# Mutating a minibinder against an ART-PolyVal-like domain

The target is an ART-PolyVal-like domain-containing protein from Phyllobacteriaceae.

Target sequence: MSESDNIVIGYHGSYREITQFSALRYEGVGGIYFTLAADVAWSYAKDAYIDEDNVPTVMTASLRIRKPFPMTGIESQELTIERIAELKAQGYDAVYGMTAPGEEVVEVAVFDPDQIEITAVEARSEPEPSLPRF

Starting binder: SPKKIRIDAEADGKTVVVVIDAKGMKIKENGKPVQNKDLMFKLRQVLQDPADDLAELIKKVFRNVYGKNARVRVEIE

Predicted structure:
């Protein structure tokens, strides 16, 4: 069996460490999102700032994906629980977000926390939020 | 089953209502639908966090986006 055929390495940037992801917990919030570029994840960690207690953090994860559905990055950012249920009914377990149809995959959303294994966590002690946001 | 969220906020004479349900996230400012990408991004980030008190995280988002004096009520159902 080839385990590597279904593993995608992704990065999740946030305002703090997330040790256990929870998807589909709230209506209107689709999948669990990962970028394929660490520097993009750090940009998201910076943009997630909400107060001075923030510790910008990037989680590295191994994502187990069997049948990804390709869509644009804009479409993937607008996923809803209803859309994910439709995709799951067709046998998909993830979405690949592309810059344009047929282009490189830049984002992945998985539908189930069981697909995620966090393999590394990096936090930075000097977040941009030490300065007021205007 | 997934929960619905309603957020009612007042800041500097502006009334903000956010409804999060199965059809997505909808934001109204003074009764008019708006696209506020910064607010939407921050709300989505906190909603993926299994924090003990989501309502406090949401209030922090609103104070960040609309100012420290924003008054916020959060209903999770």
């Amino acid at each position: 069996m080839s385990e590597s055929d279904n593993i995608v390495i992704g990065y999740h940037g946030s305002y703090r460490e997330i040790t256990q992801f929870s998807a589909l917990r709230y209506e209107g919030v689709g999948g669990i999102y990962f970028t394929l570029a660490a520097d993009v994840a750090w940009s998201y960690a910076k943009d997630a700032y909400i107060d001075e207690d923030n510790v910008p953090t990037v989680m590295t994860a191994s994502l187990r994906i069997r049948k990804p559905f390709p869509m644009t990055g804009i479409e993937s950012q607008e996923l809803t629980i209803e859309r994910i249920a439709e995709l799951k009914a067709q046998g998909y377990d993830a979405v690949y977000g592309m810059t344009a149809p047929g282009e490189e995959v830049v984002e992945v959303a998985v539908f189930d926390p069981d697909q995620i294994e966090i393999t590394a966590v990096e936090a930075r002690s000097e977040p941009e939020p030490s300065l007021p946001r205007f | 089953s997934p929960k619905k969220i309603r957020i009612d906020a007042e800041a500097d004479g502006k009334t903000v209502v956010v409804v999060i349900d199965a059809k997505g996230m909808k934001i109204k400012e003074n009764g008019k639908p708006v696209q506020n990408k910064d607010l939407m991004f921050k709300l989505r980030q906190v909603l993926q966090d299994p924090a003990d008190d989501l309502a406090e995280l949401i209030k922090k988002v609103f104070r960040n986006v609309y100012g420290k004096n924003a008054r916020v009520r959060v209903e999770i159902e």

All structures and binding effects here are model predictions, not experimental findings.

## The binder's strands, helices and connecting loops

If the binder takes on K3H and L57M in trial 1, its engagement with the target will likely stay about the same. Lys3, in the N-terminal loop, makes backbone hydrogen bonds with target Arg25 and Glu27 and lies against Tyr26. His3 trades these for a side-chain hydrogen bond and packing with Glu27. In helix 2, Met57 reaches target Tyr15, which Leu57 only grazes, while binder Leu54 leaves Tyr26. The gains and losses may cancel, and the starting binder remains the working design.

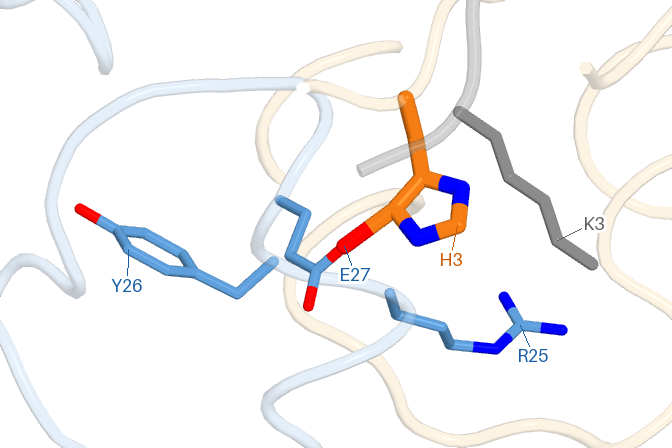
K3H beside target Arg25, Tyr26 and Glu27, with the old side chain gray, the new one orange and target residues blue. In every panel, a dashed line is a polar contact in that particular model; the description keeps to bonds found in a majority of the models.

For I76W in trial 2, the prediction suggests essentially unchanged binding. This position in strand 4 only brushes target Tyr26 with either side chain, so the large indole adds little. Elsewhere, binder Arg44 meets target Val29 and the N-terminal loop loosens its hold. The mutation is dropped.

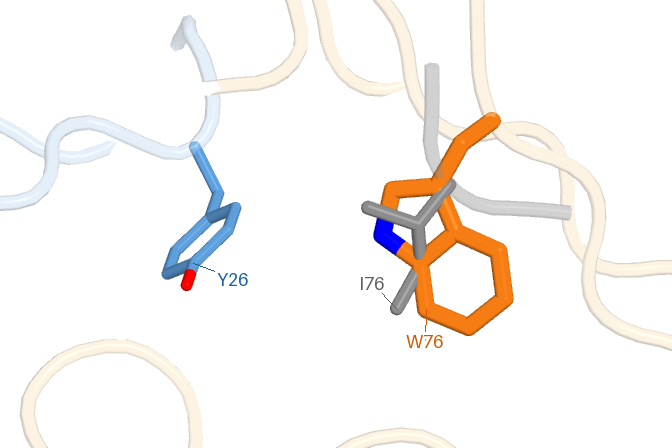
I76W near target Tyr26.

In trial 3, L47I and A51V make the binder bind about as before, by prediction. Ile47 in helix 1 rests on target Tyr26 and Val29 just as leucine does, a conservative exchange on a hydrophobic patch. In the following loop, Val51 is as marginal to target Arg16 and Arg25 as alanine. Neither is kept.

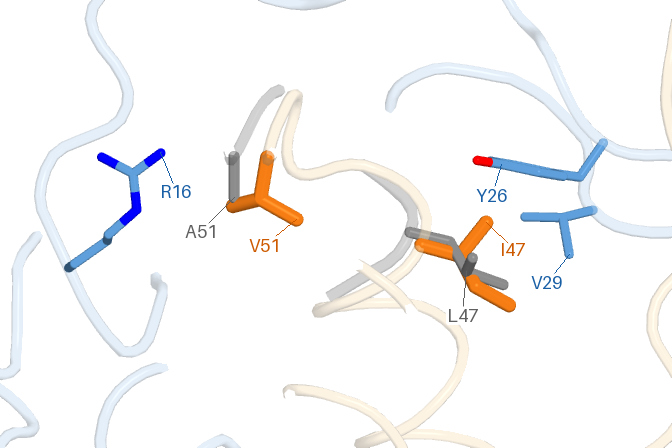
L47I and A51V with target Arg16, Tyr26 and Val29.

With D21E in trial 4, engagement will likely be preserved. This binder loop residue hydrogen-bonds to target Gly28 backbone to backbone, which either acid can do. The extra methylene finds no partner, so Asp21 stays.

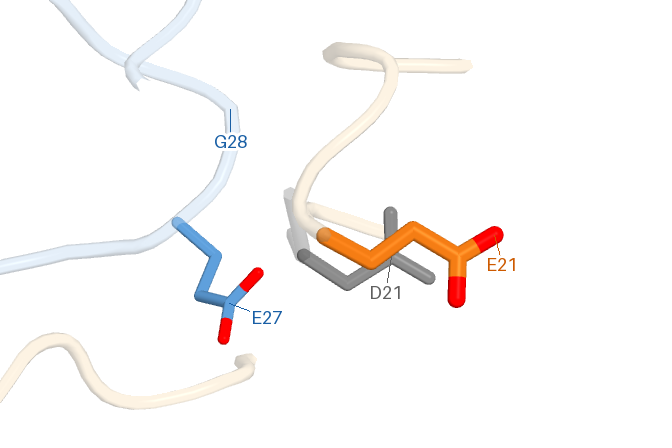
D21E beside target Glu27 and Gly28.

Trial 5 pairs L47F with K60Y, and the model suggests little change in binding. Phe47 keeps target Tyr26 but loses Val29. In helix 2, Tyr60 gives up the lysine's salt bridge to target Asp51 and instead lays its ring against Asp51 and neighbouring Ile50. The new packing may offset those losses, and the working design is unchanged.

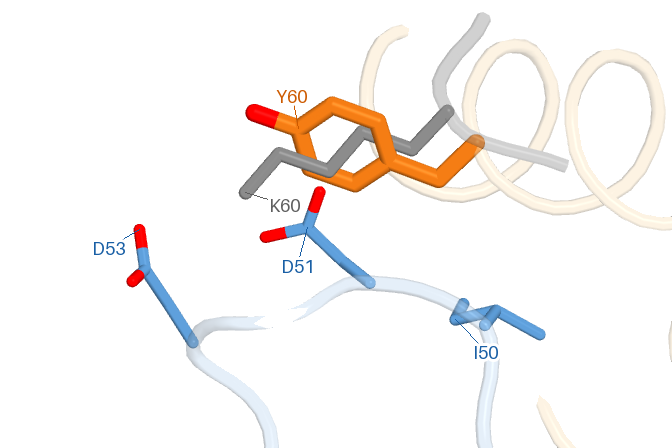
K60Y with target Ile50, Asp51 and Asp53.

A22S and A51R, in trial 6, leave predicted binding about level. Ser22 loses the hydrogen bond that the alanine backbone makes to target Glu27. Arg51 reaches target Arg16, but that puts like charges together, which may cancel any benefit of touching it. Both are discarded.

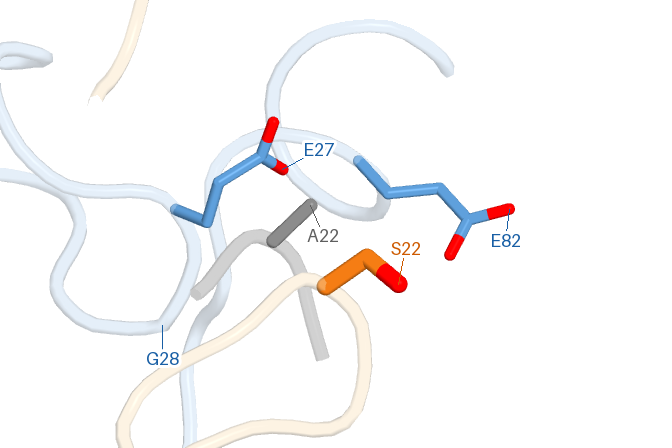
A22S near target Glu27, Gly28 and Glu82.

## The end of helix 1 and the loop that follows

If the binder takes on Q48R and A51H in trial 7, its engagement will likely be enhanced. Gln48, at the end of helix 1, only skims the target. Arg48 extends along target Val29 and Tyr33 and hydrogen-bonds to both the side chain and backbone of Gln77, a good use of its long stem and donor-rich tip. His51 turns another marginal position into one that hydrogen-bonds to target Arg25 and Tyr26 and leans on the tyrosine ring.

Between them, binder Asp49 switches from target Tyr15 and Arg16 to hydrogen bonds with His12 and Ser14. This trial cannot divide the credit between the mutations, and both enter the working design.

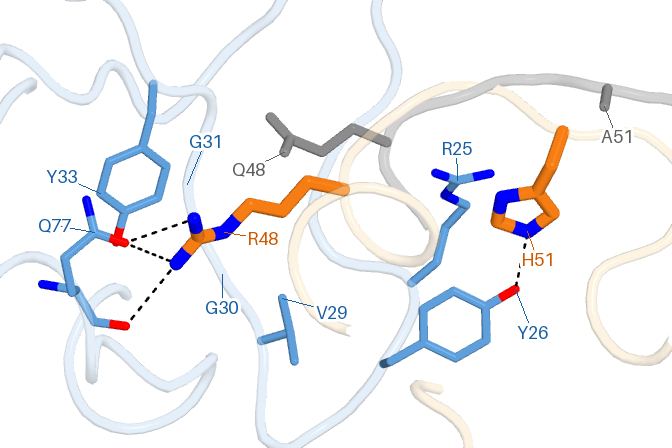
Q48R and A51H with target Arg25, Tyr26, Val29, Tyr33 and Gln77.

Modelling D49E in trial 8 suggests better binding. Glu49 keeps the aspartate's hydrogen bonds to target His12 and Ser14 and its packing with His12 and Ile18, though its backbone lets go of Arg25. Binder Arg44 now reaches target Gln77, and Lys60 meets target Ile50, while binder Gln45 and Val46 leave Tyr15. Perhaps the longer acid holds the same partners while letting helix 1 settle more favorably. Glu49 is carried forward.

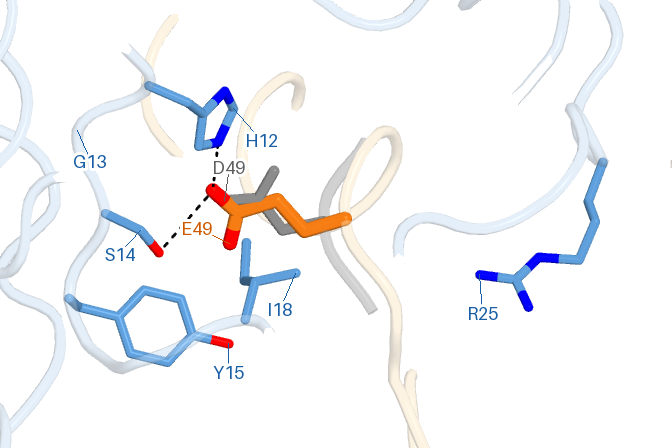
D49E with target His12, Ser14, Tyr15, Ile18 and Arg25.

In trial 9, F41A and E49H make predicted binding far worse. The model cannot place this binder reliably, so there are no new contacts to read. Alanine removes the helix 1 ring that covers target Tyr44, Asp47 and Ala48, and histidine removes the carboxylate serving His12 and Ser14. Either loss could be responsible, and both mutations are rejected.

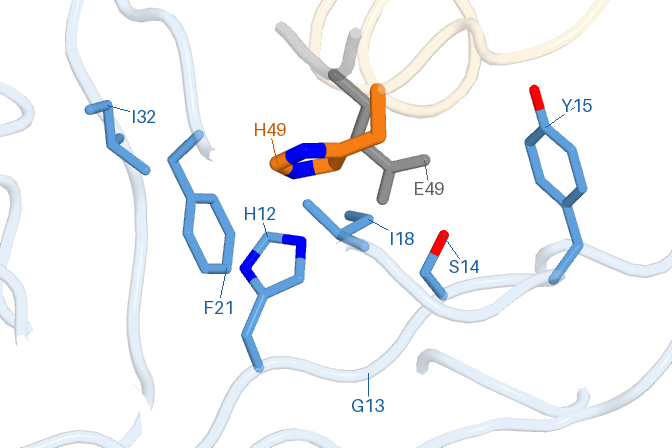
E49H with target His12, Ser14, Tyr15 and Ile18.

Should the binder take on R48V and P50W, as in trial 10, engagement will likely be severely impaired. In the working design, Arg48 hydrogen-bonds to target Tyr33 and Gln77. Short, nonpolar Val48 cannot, and makes only a backbone bond with target Ser22. Trp50 leaves the proline's place against target Arg16, Ile18 and Phe21 for Gln20, Ser22 and Arg25.

Binder Glu49 also swings from His12 toward Tyr15 and Arg16, and Arg44 loses Gln77. The whole segment appears to be reseated, and neither mutation is kept.

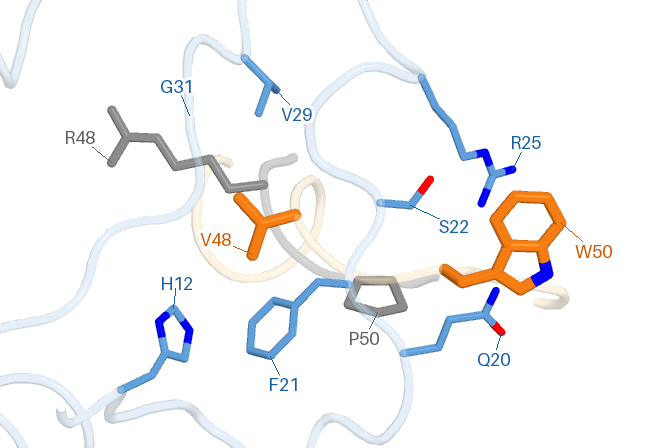
R48V and P50W with target His12, Gln20, Phe21, Ser22, Arg25 and Val29.

The prediction for K4N with E49L, trial 11, suggests much poorer binding. In strand 1, Asn4 largely gives up the lysine's contact with target Glu27. Leu49 nestles against target Tyr15 and Ile18 but has no polar group for His12 and Ser14. Binder Ala22 also loses its bond to Glu27, and Arg44 and Arg48 slacken around Gln77. The lost polar contacts are a plausible cause, though the pair cannot be separated here. The working design stands.

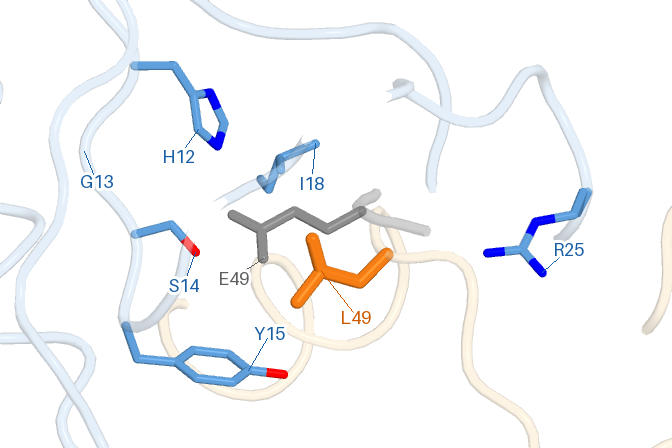
E49L with target His12, Ser14, Tyr15, Ile18 and Arg25.

G24N and R48K, in trial 12, are predicted to make the binder bind far worse, and no dependable bound structure emerges. Lysine keeps the positive charge but lacks the broad guanidinium group with which Arg48 spans target Tyr33 and Gln77. However, binder Gly24 sits in a loop close to target Gly28 and Thr80, where a side chain might crowd the surface or strain the turn. The cause stays open, and both are dropped.

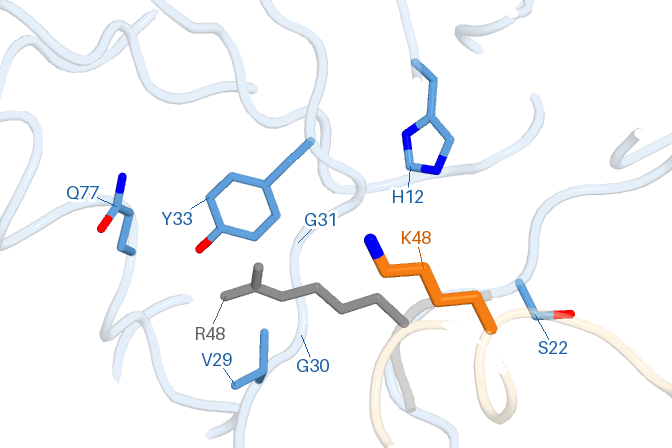
R48K with target Val29, Gly30, Gly31, Tyr33 and Gln77.

## Around target Arg25, Tyr26 and the nearby His12 site

If the binder takes on K3Y and L54P in trial 13, engagement will likely improve. Tyr3 retains the lysine's backbone bonds to target Arg25 and Glu27 and its contact with Tyr26, and adds packing against Arg25. An aromatic ring is a natural partner for arginine, and the swap also removes a nearby positive charge. Pro54, in helix 2, mostly withdraws from the leucine's contact with Tyr26.

Binder His51 gains a backbone bond to Arg25, and Pro50 reaches target Ser22. Tyr3 offers the more obvious explanation, but neither mutation is tested alone. Both join the working design.

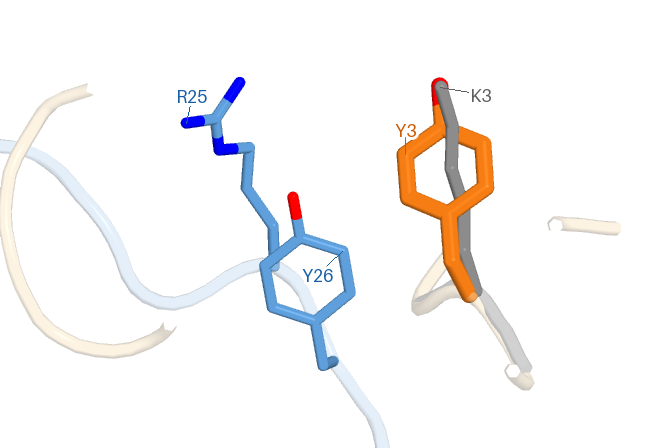
K3Y beside target Arg25 and Tyr26.

Modelling Y3V with L47M in trial 14 suggests poorer binding. Val3 keeps the backbone bonds and the Tyr26 contact but no longer covers target Arg25, and binder His51 stops packing there too. Met47 touches target Tyr26 and Val29 just as leucine does. That makes the missing ring the likelier cause, without proving it, and both mutations are rejected.

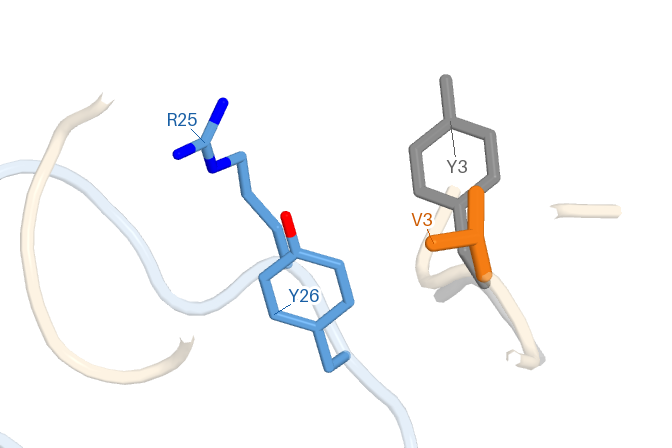
Y3V beside target Arg25 and Tyr26.

In trial 15, Y3L and P50E make the binder bind worse, according to the model. Leucine, like valine, keeps the backbone bonds but misses target Arg25. Glu50 forms a salt bridge with Arg25 and a hydrogen bond with Ser22, yet abandons the proline's contacts with Arg16, Ile18 and Phe21. Binder His51 loses its side-chain bonds to Arg25 and Tyr26. The new salt bridge apparently cannot repay these losses, so Tyr3 and Pro50 stay.

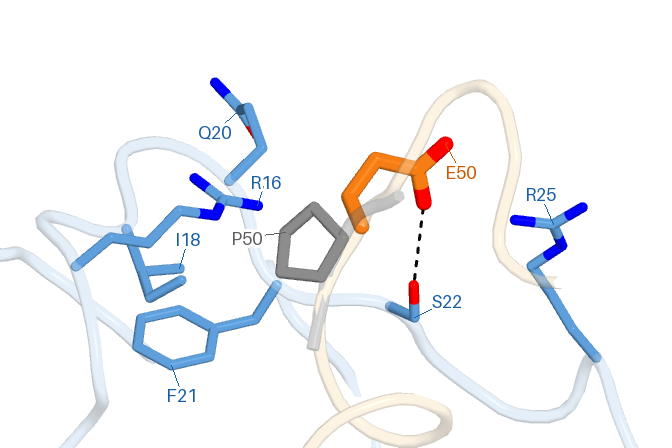
P50E with target Arg16, Ile18, Gln20, Phe21, Ser22 and Arg25.

With E49L alone in trial 16, engagement will likely be greatly impaired. Leu49 again settles against target Tyr15 and Ile18, with a backbone bond to Arg25, and forfeits the hydrogen bonds to His12 and Ser14. Binder Arg48 turns from target Gln77 to the backbone of Gly30 and Gly31. This mutation is therefore enough for a large predicted loss without K4N, probably because the carboxylate both grips the target and positions its neighbours. Glu49 is retained.

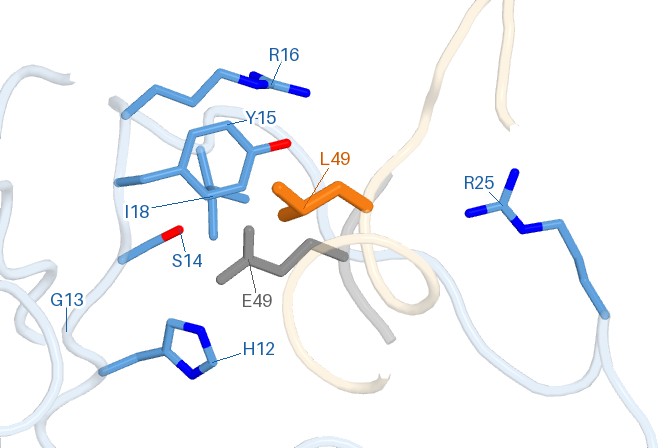
E49L with target His12, Ser14, Tyr15, Arg16, Ile18 and Arg25.

For H51L in trial 17, the prediction suggests far poorer binding. His51 hydrogen-bonds to and lies against target Arg25 and Tyr26, whereas Leu51 only grazes Tyr15, Arg16 and Tyr26. Binder Pro50 also slips off target Phe21 and Ser22. Leucine has similar bulk, so the imidazole's flat shape and polar nitrogens seem to be what matter. His51 stays.

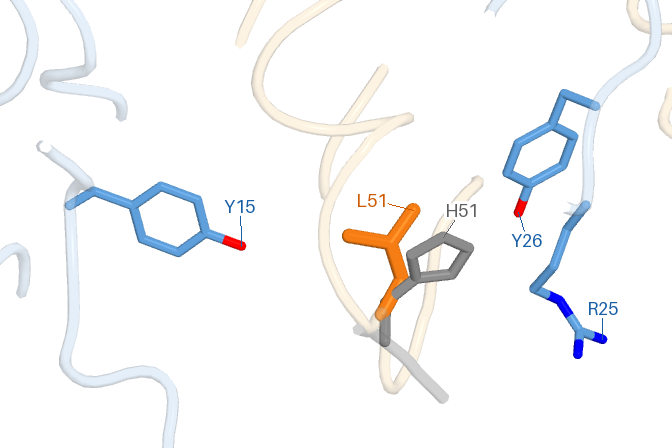
H51L with target Tyr15, Arg25 and Tyr26.

## The interface as a whole

The best design is the working design from trial 13, carrying K3Y, Q48R, D49E, A51H and L54P. It is predicted to bind far better than the starting binder, and its interface is modelled with confidence.

Final binder: SPYKIRIDAEADGKTVVVVIDAKGMKIKENGKPVQNKDLMFKLRQVLREPHDDPAELIKKVFRNVYGKNARVRVEIE

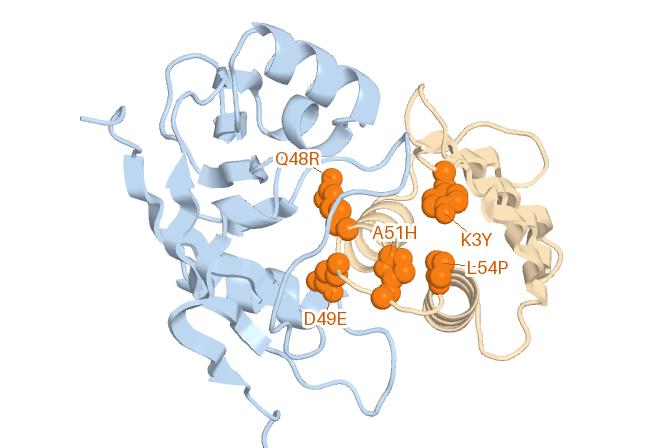
The final complex, with the target pale blue, the binder pale orange and side chains that differ from the start as orange spheres.

The predictions favor a binder built around positions 48 to 51. The clearest evidence, from single mutations, is for a long acid at 49 that hydrogen-bonds to target His12 and Ser14, and for histidine at 51 against target Arg25 and Tyr26. Paired mutations also point to arginine at 48 reaching target Tyr33 and Gln77, proline at 50 against Ile18 and Phe21, and tyrosine at 3 over Arg25.

Around this core, the modelled interface keeps binder Phe41 on the target's Tyr44 helix, and backbone bonds from binder positions 3, 21 and 22 to the target's Arg25–Gly28 loop. A hydrophobic side chain at 47 covers target Tyr26, with some latitude in shape. Binder positions 21 and 76 accept the substitutions tried, with no predicted gain.

Above all, the predictions argue against leucine at 49 or 51, where hydrophobic bulk does not replace the hydrogen bonds. More tentatively, they disfavor aliphatic residues at 3, replacing Arg48 even with lysine, and giving up Pro50 for a larger ring or a salt bridge.